# Swaps in a minibinder against a DjlA domain protein

The target is a co-chaperone DjlA N-terminal domain-containing protein from Alteromonadaceae.

Target sequence: MITKLKSWLQDNLKQQPENDNALELDLATAVLYCEVIRADNELDKQEQDLMQSMLVSQFQISEQQARELIHSSGDEAKHAADLVSFTRLVNERCDAQQKNLILENLWQLAYADDHLDPHEEHIIRRIADLLYLPHSQFIQAKLKVQENLDS

Starting binder: SLVAKIVSRLRLLANALKDVFSEAERSVLREFAEAFKENGGNAEESEESVIEILERKKKKKKLSKKFLVFIKIILRQLLRRLRREEESQ

Computed backbone of the complex, before any changes:
């Protein structure tokens, strides 16, 4: 579970702050990469419809209430907290060049399927904002990755 | 040692990512951990081993494109740290 990885990383980064924590920092950035991957891996329509139908029958609620439960279970708040927590760790430990590399890696992940999902773009924008990267750099990184796809 | 840390972190990552990646993808991370362990942290030998694992697994079409990008990013970081450790001694 990614929550356990997050807790482990936060504990270990705080317990050993002075020595080379490069591998732990690399794993912390992996959490950010996973948030973009998760955006692409959300349940498909058939799985959502099945879950909705089960909730309707089990709890005797409307289809709209079941869909709201599926989308408002607190997962968005939890993922938002993860973004804040791990970007703070990155800001504490990374310089501007390292942050730009993270941003480029996020775009590479989003374009892995040769298709950009708007939800993925939204998550990358939030990460870039939390890393204090200007919009011009957000766009430049996107364009650089797109150029590599045209090769 | 750096090698022991890499092995431990790859195994931890494989266990932690079951909500993100399939078992086949997570097993690639475990095979990478074993390759780093067997090669004793030699960067070039480890790189050759992990490339061979990737090429073999890609032929079976069990790996998503997002996983392939993810693992290339992680491996590049790990191999760079091994090379830096070798040069600093």
């Amino acid at each position: 579970m990614i929550t356990k990885l997050k807790s482990w990383l936060q504990d270990n980064l705080k317990q050993q702050p002075e020595n080379d924590n490069a591998l732990e920092l690399d794993l912390a950035t992996a959490v950010l990469y996973c948030e973009v991957i998760r955006a692409d891996n959300e349940l498909d329509k058939q799985e959502q419809d099945l879950m909705q139908s089960m909730l309707v029958s089990q709890f005797q609620i409307s289809e709209q209430q079941a869909r709201e439960l599926i989308h408002s279970s607190g997962d968005e708040a939890k993922h938002a907290a993860d973004l804040v927590s791990f970007t703070r760790l990155v800001n504490e430990r990374c310089d501007a060049q390292q942050k730009n590399l993270i941003l480029e890696n996020l775009w590479q992940l989003a374009y892995a399927d040769d298709h950009l999902d708007p939800h993925e773009e939204h998550i990358i924008r939030r990460i870039a904002d939390l890393l204090y990267l200007p919009h011009s750099q957000f766009i430049q990184a996107k364009l650089k990755v797109q150029e590599n796809l045209d090769s | 040692s750096l090698v022991a840390k890499i092995v431990s972190r790859l195994r931890l990552l494989a266990n932690a990512l079951k909500d993100v990646f399939s078992e086949a993808e997570r097993s690639v991370l475990r095979e990478f951990a074993e390759a780093f362990k067997e090669n004793g942290g030699n960067a070039e030998e480890s790189e050759e081993s992990v490339i061979e694992i990737l090429e073999r697994k890609k032929k079976k079409k069990k790996l998503s494109k997002k996983f392939l990008v993810f693992i290339k990013i992680i491996l590049r970081q790990l191999l760079r740290r091994l090379r830096r450790e070798e040069e600093s001694q």

All structures and binding outcomes here are computer predictions, not measurements.

## Around the binder's first helix

Does the L12A/R81V mutant improve predicted binding?

Result: No, a regression. In helix 1, L12 packs against target L5 and W8, while R81 in helix 4 forms a salt bridge with target D26. The mutant cannot be placed reliably, and either swap could be responsible.

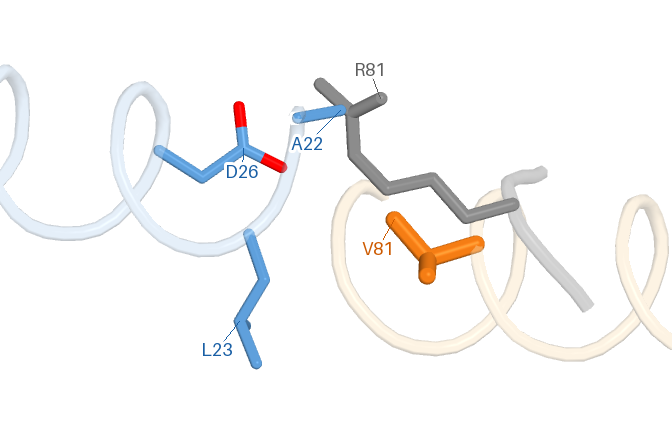
R81V near target A22, L23 and D26, with the old side chain gray, the new one orange and target residues blue. Throughout, dashed lines are the polar contacts of just the one model drawn; only those that persist from model to model count as bonds in the text.

K5R: good idea or bad idea for binding?

Result: Neither, really. Predicted binding holds steady. In helix 1, lysine only grazes target L23, whereas arginine forms a salt bridge with target D20. The added charge pair brings no clear benefit, so the baseline stays.

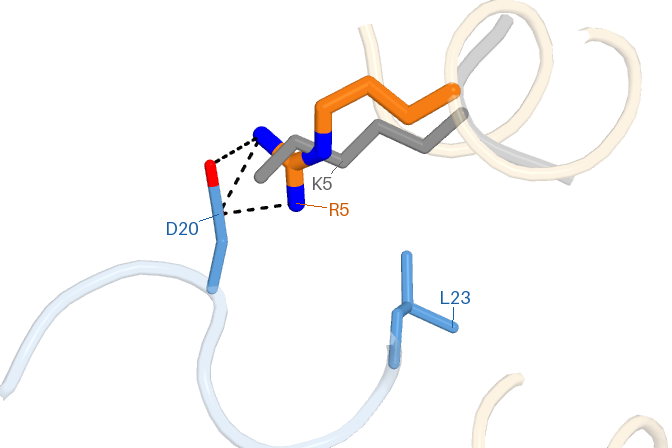
K5R with target D20 and L23.

What is the call on D19P: keep, cut or indifferent?

Result: Cut; predicted binding worsens. This loop aspartate just brushes target M1, and proline has no lasting contact. Binder Q77 also stops packing against target D26. Proline may constrain the loop awkwardly, but the contacts leave the cause unclear.

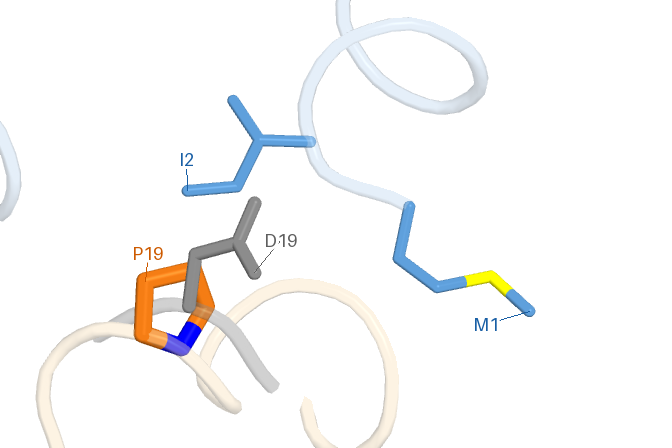
D19P with target M1 and I2.

Is the R9L mutant a poorer binder than the baseline?

Result: No, it is predicted to bind better and becomes the baseline. This helix 1 position gives up contact with target W8 and a salt bridge to target E24, but still packs on target L27. Binder I74 now meets target A30 and Y33, and binder Q77 hydrogen-bonds to target D26. A compact nonpolar side chain may let the helices settle more snugly.

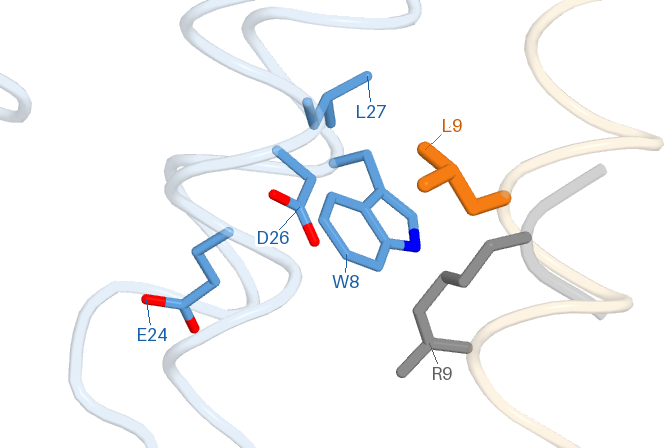
R9L with target W8, E24, D26 and L27.

## Helix 4 and the loop region

Does Q77F improve predicted binding?

Result: No, a large regression, with no dependable pose. The helix 4 glutamine hydrogen-bonds to target D26 and T29. Phenylalanine can make neither bond, which probably leaves it ill suited to this polar spot.

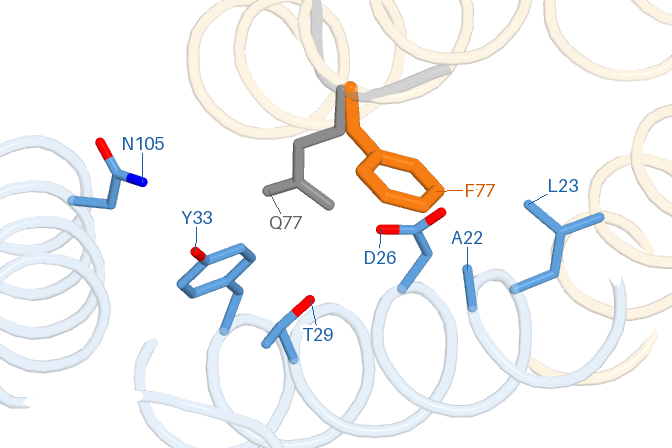
Q77F laid onto the earlier design's pose, near target D26, T29 and Y33.

Is V20I with I74K a good or bad idea?

Result: Bad idea; predicted binding drops. In the loop, isoleucine adds target C34 to valine's contact with target I37. In helix 4, K74 retains packing on target A30 and Y33 and hydrogen-bonds to target T29 and the D26 backbone. Binder I6, however, leaves target L23. Partly burying a charge may be costly, though neither swap is tested alone.

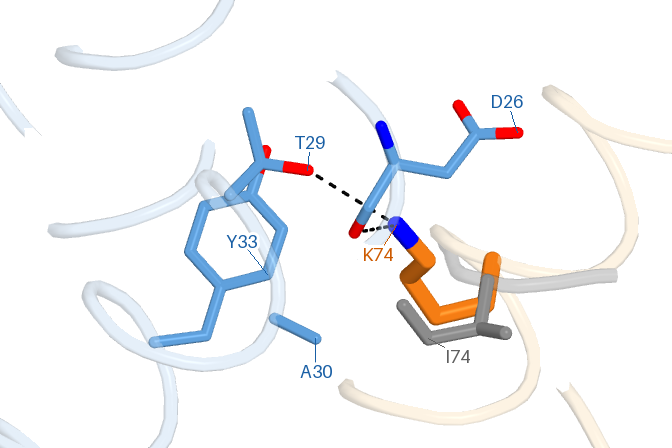
I74K with target D26, T29, A30 and Y33.

Keep, cut or indifferent on N15T with A16L?

Result: Cut; modelled binding weakens. Position 15 in helix 1 has no stable contact either way. Next door, alanine packs on target M1 and L5, while leucine meets target K4 and L5. The extra bulk may fit poorly, but the two effects cannot be separated.

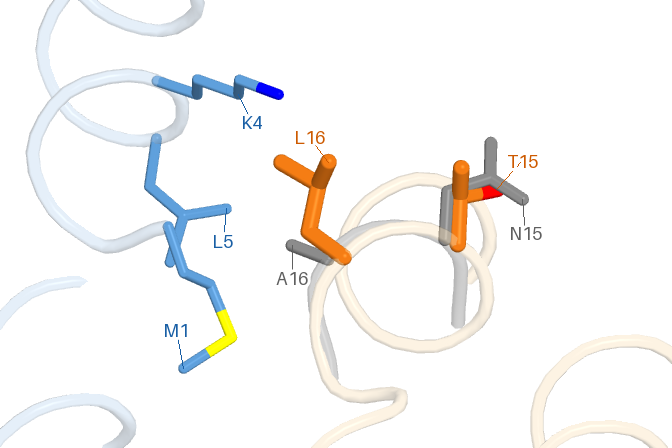
A16L and N15T with target M1, K4 and L5.

Is R81L a poorer binder than the baseline?

Result: Yes, a far poorer one in the prediction, and its placement is uncertain. Arginine pairs with target D26 and hydrogen-bonds to the backbone of target A22. Leucine's side chain can do neither, suggesting that these polar links anchor helix 4.

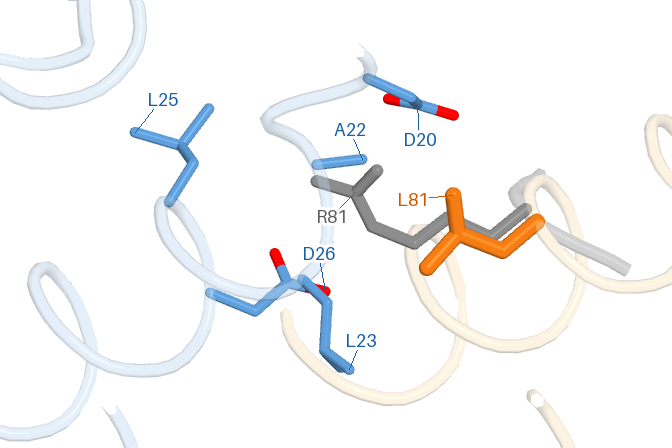
R81L with target A22, L23 and D26.

Does I73F represent an improvement in predicted binding?

Result: No, a severe regression. The helix 4 isoleucine nestles among target Y33, N105 and L109, and no reliable pose emerges with phenylalanine. Both are hydrophobic, so the rigid ring is probably the wrong size or shape for this space.

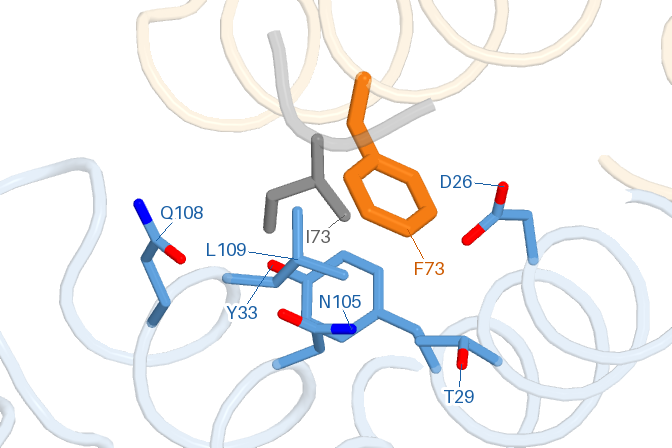
I73F with target Y33, N105 and L109.

## The loop and its flanking helices

L12E with L17A: good idea or bad?

Result: Bad idea; computed affinity falls. L12 packs on target L5, W8 and L27, of which glutamate retains only W8. In the loop, alanine loses leucine's contact with target C34 and merely skims target M1. Both swaps remove nonpolar surface, so either may contribute.

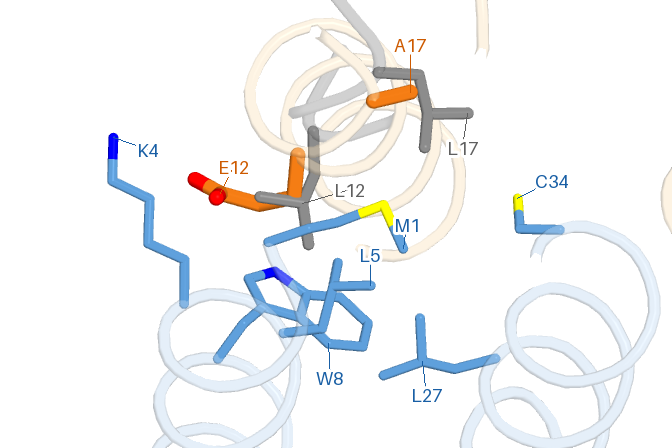
L12E and L17A with target M1, L5, W8, L27 and C34.

What is the call on Q77A?

Result: Cut; predicted binding worsens sharply, and no trustworthy pose remains. Alanine cannot make glutamine's hydrogen bonds to target D26 and T29. Since small and large nonpolar replacements both fare badly, lost polarity is a likelier explanation than crowding alone.

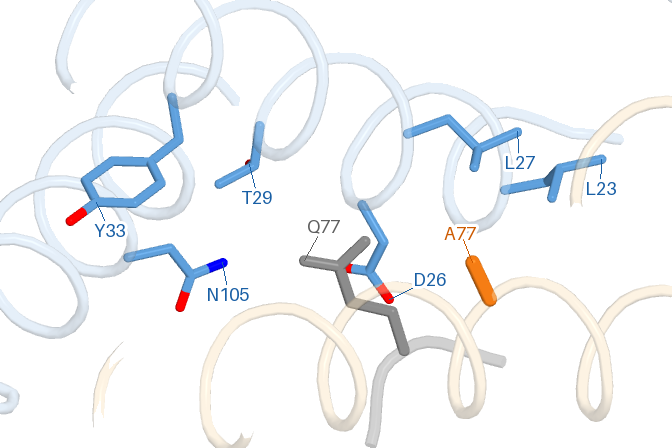
Q77A with target D26, T29 and Y33.

Does V20Y bind more poorly than the baseline?

Result: Yes, it is predicted to be poorer. Tyrosine keeps valine's contact with target I37 and adds target R38, but binder F70 loses target A30. A bigger side chain here may nudge neighboring packing out of place.

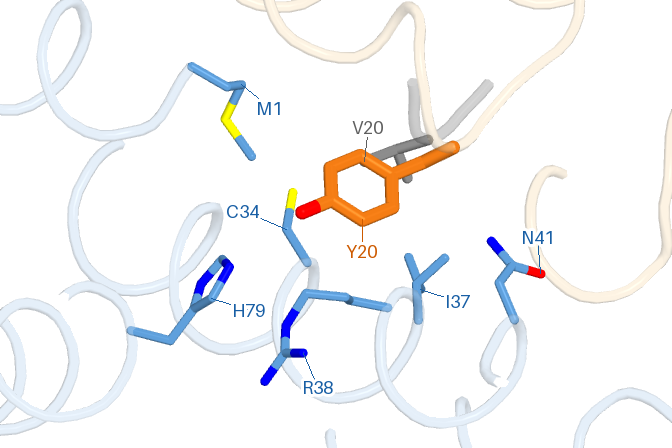
V20Y with target C34, I37 and R38.

Is I6T an improvement in modelled binding?

Result: No, a regression. In helix 1, isoleucine rests against target L23, which the smaller, more polar threonine hardly reaches. Binder L9 picks up that contact, but binder I74 loses target Y33. Position 6 appears to benefit from nonpolar bulk.

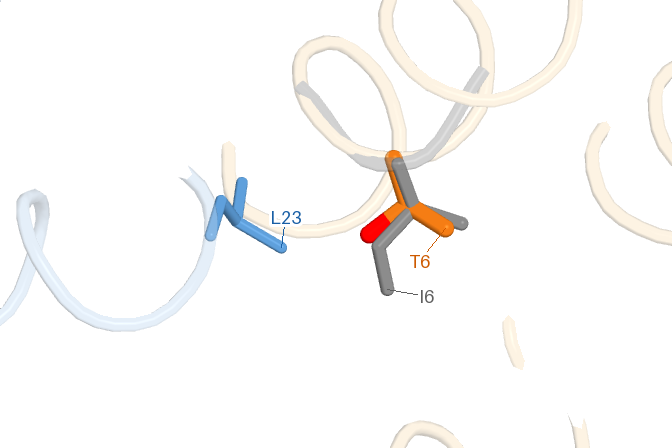
I6T with target L23.

## Facing target residues A22 to R38

Is L17F with I53V a good or bad idea?

Result: Good idea; predicted affinity rises, and both swaps enter the baseline. Leucine packs only on target C34, whereas phenylalanine also covers target M1 and V31. Binder S8 gains a hydrogen bond to target W8. Position 53 in helix 3 has no persistent target contact either way, so the ring is the likelier cause, though it is not tested alone.

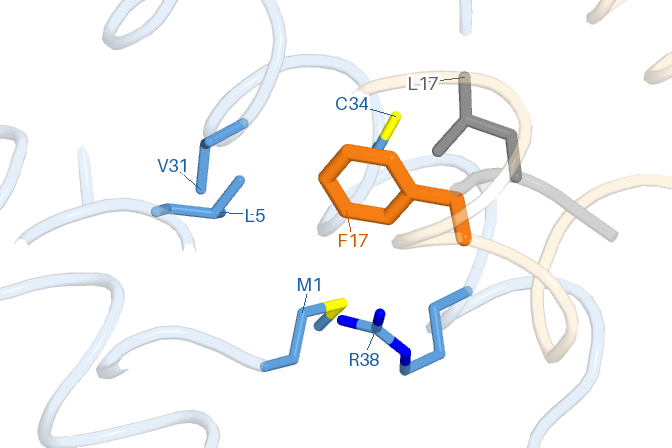
L17F with target M1, V31 and C34.

Keep, cut or indifferent on R81K?

Result: Indifferent; predicted binding is flat, so arginine stays. Lysine preserves the salt bridge to target D26 and the hydrogen bond to the target A22 backbone, while its packing shifts to target L23. Set beside the valine and leucine mutants, this suggests that a long, positive side chain is what matters.

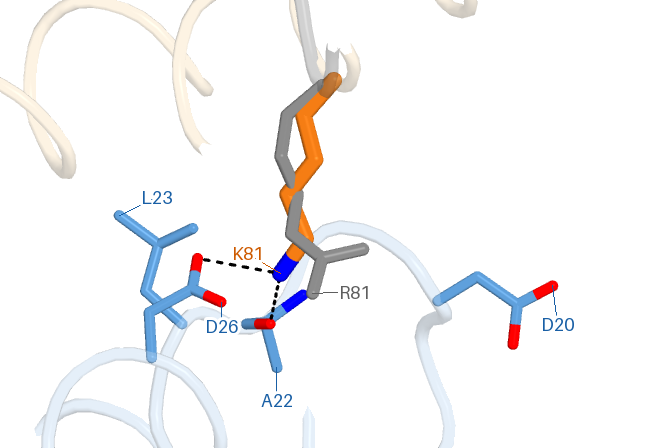
R81K with target A22, L23 and D26.

Is L13Y a poorer binder than the baseline?

Result: No, it is predicted to be better and becomes the baseline. In helix 1, leucine packs on target A30. Tyrosine also reaches target L27 and hydrogen-bonds to the target D26 backbone. Binder I74 loses target A30 and Y33, and binder Q77 loses its bond to target D26. A ring with a polar tip apparently more than compensates.

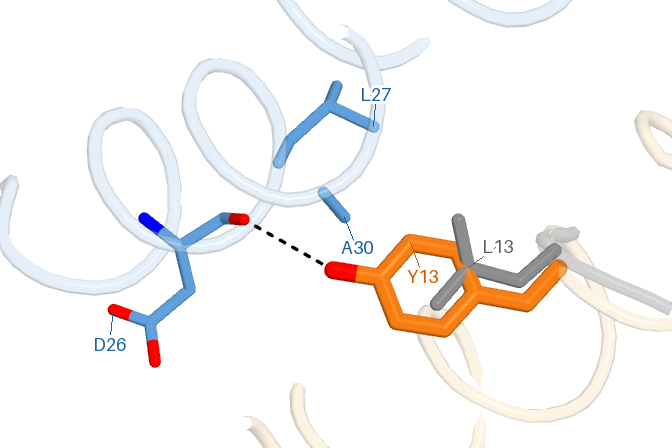
L13Y with target D26, L27 and A30.

Does V20T with F21V improve predicted binding?

Result: No, a large regression. Both original loop residues pack on target C34 and I37, and V20 also meets target R38. Neither replacement holds a contact, and the binder adopts a different pose. Together, the swaps probably strip too much hydrophobic surface from the loop.

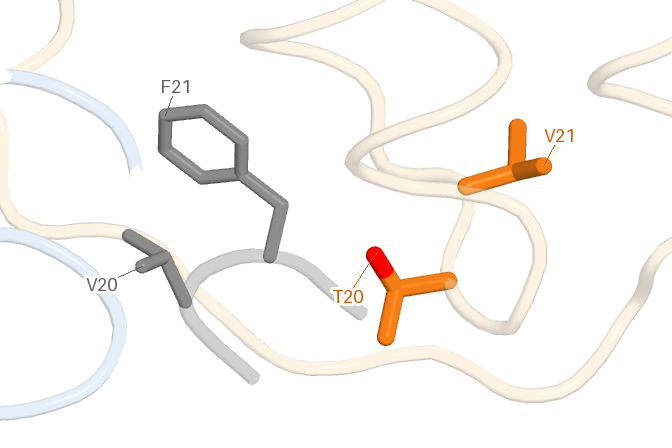
V20T and F21V, with the old binder laid onto the new pose and no target residue close enough to draw.

## What the target wants from a binder

The best design carries R9L, L13Y, L17F and I53V. It is predicted to bind far better than the starting binder, with a confidently modelled interface.

Final binder: SLVAKIVSLLRLYANAFKDVFSEAERSVLREFAEAFKENGGNAEESEESVIEVLERKKKKKKLSKKFLVFIKIILRQLLRRLRREEESQ

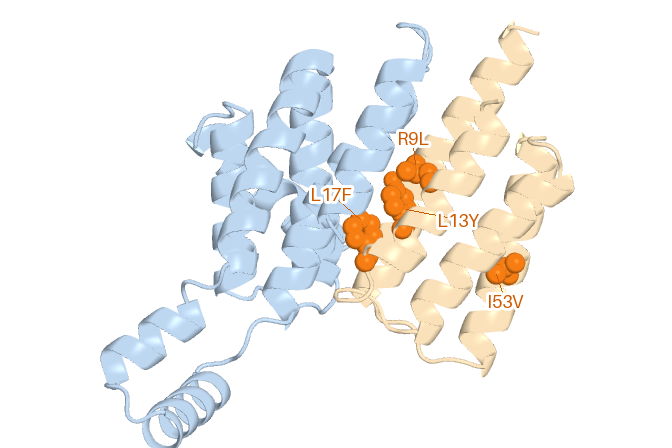
The final complex, with the target pale blue, the binder pale orange and side chains that differ from the start as orange spheres.

The predictions favor a largely nonpolar face on binder helix 1 and the following loop. Binder L9 and L12 cover target L5, W8 and L27 between them, and position 6 prefers isoleucine to threonine. Binder Y13 combines packing with a hydrogen bond to the target D26 backbone. Binder F17, V20 and F21 cover the target patch running from A30 to R38.

On helix 4, the predictions favor isoleucine at 73 and arginine or lysine at 81, opposite target D26. Glutamine at 77 beats both nonpolar alternatives, though it is not a main contact in the final design. Binder K66, which pairs with target D113 and E120, and binder V69 and F70 also carry the interface, but go untested.

The modelled outcomes argue against nonpolar residues at binder positions 77 and 81, aromatic bulk at 20 or 73, proline at 19, and thinning the hydrophobic contacts of helix 1 and the loop. An added salt bridge or hydrogen bond does not by itself ensure better predicted binding.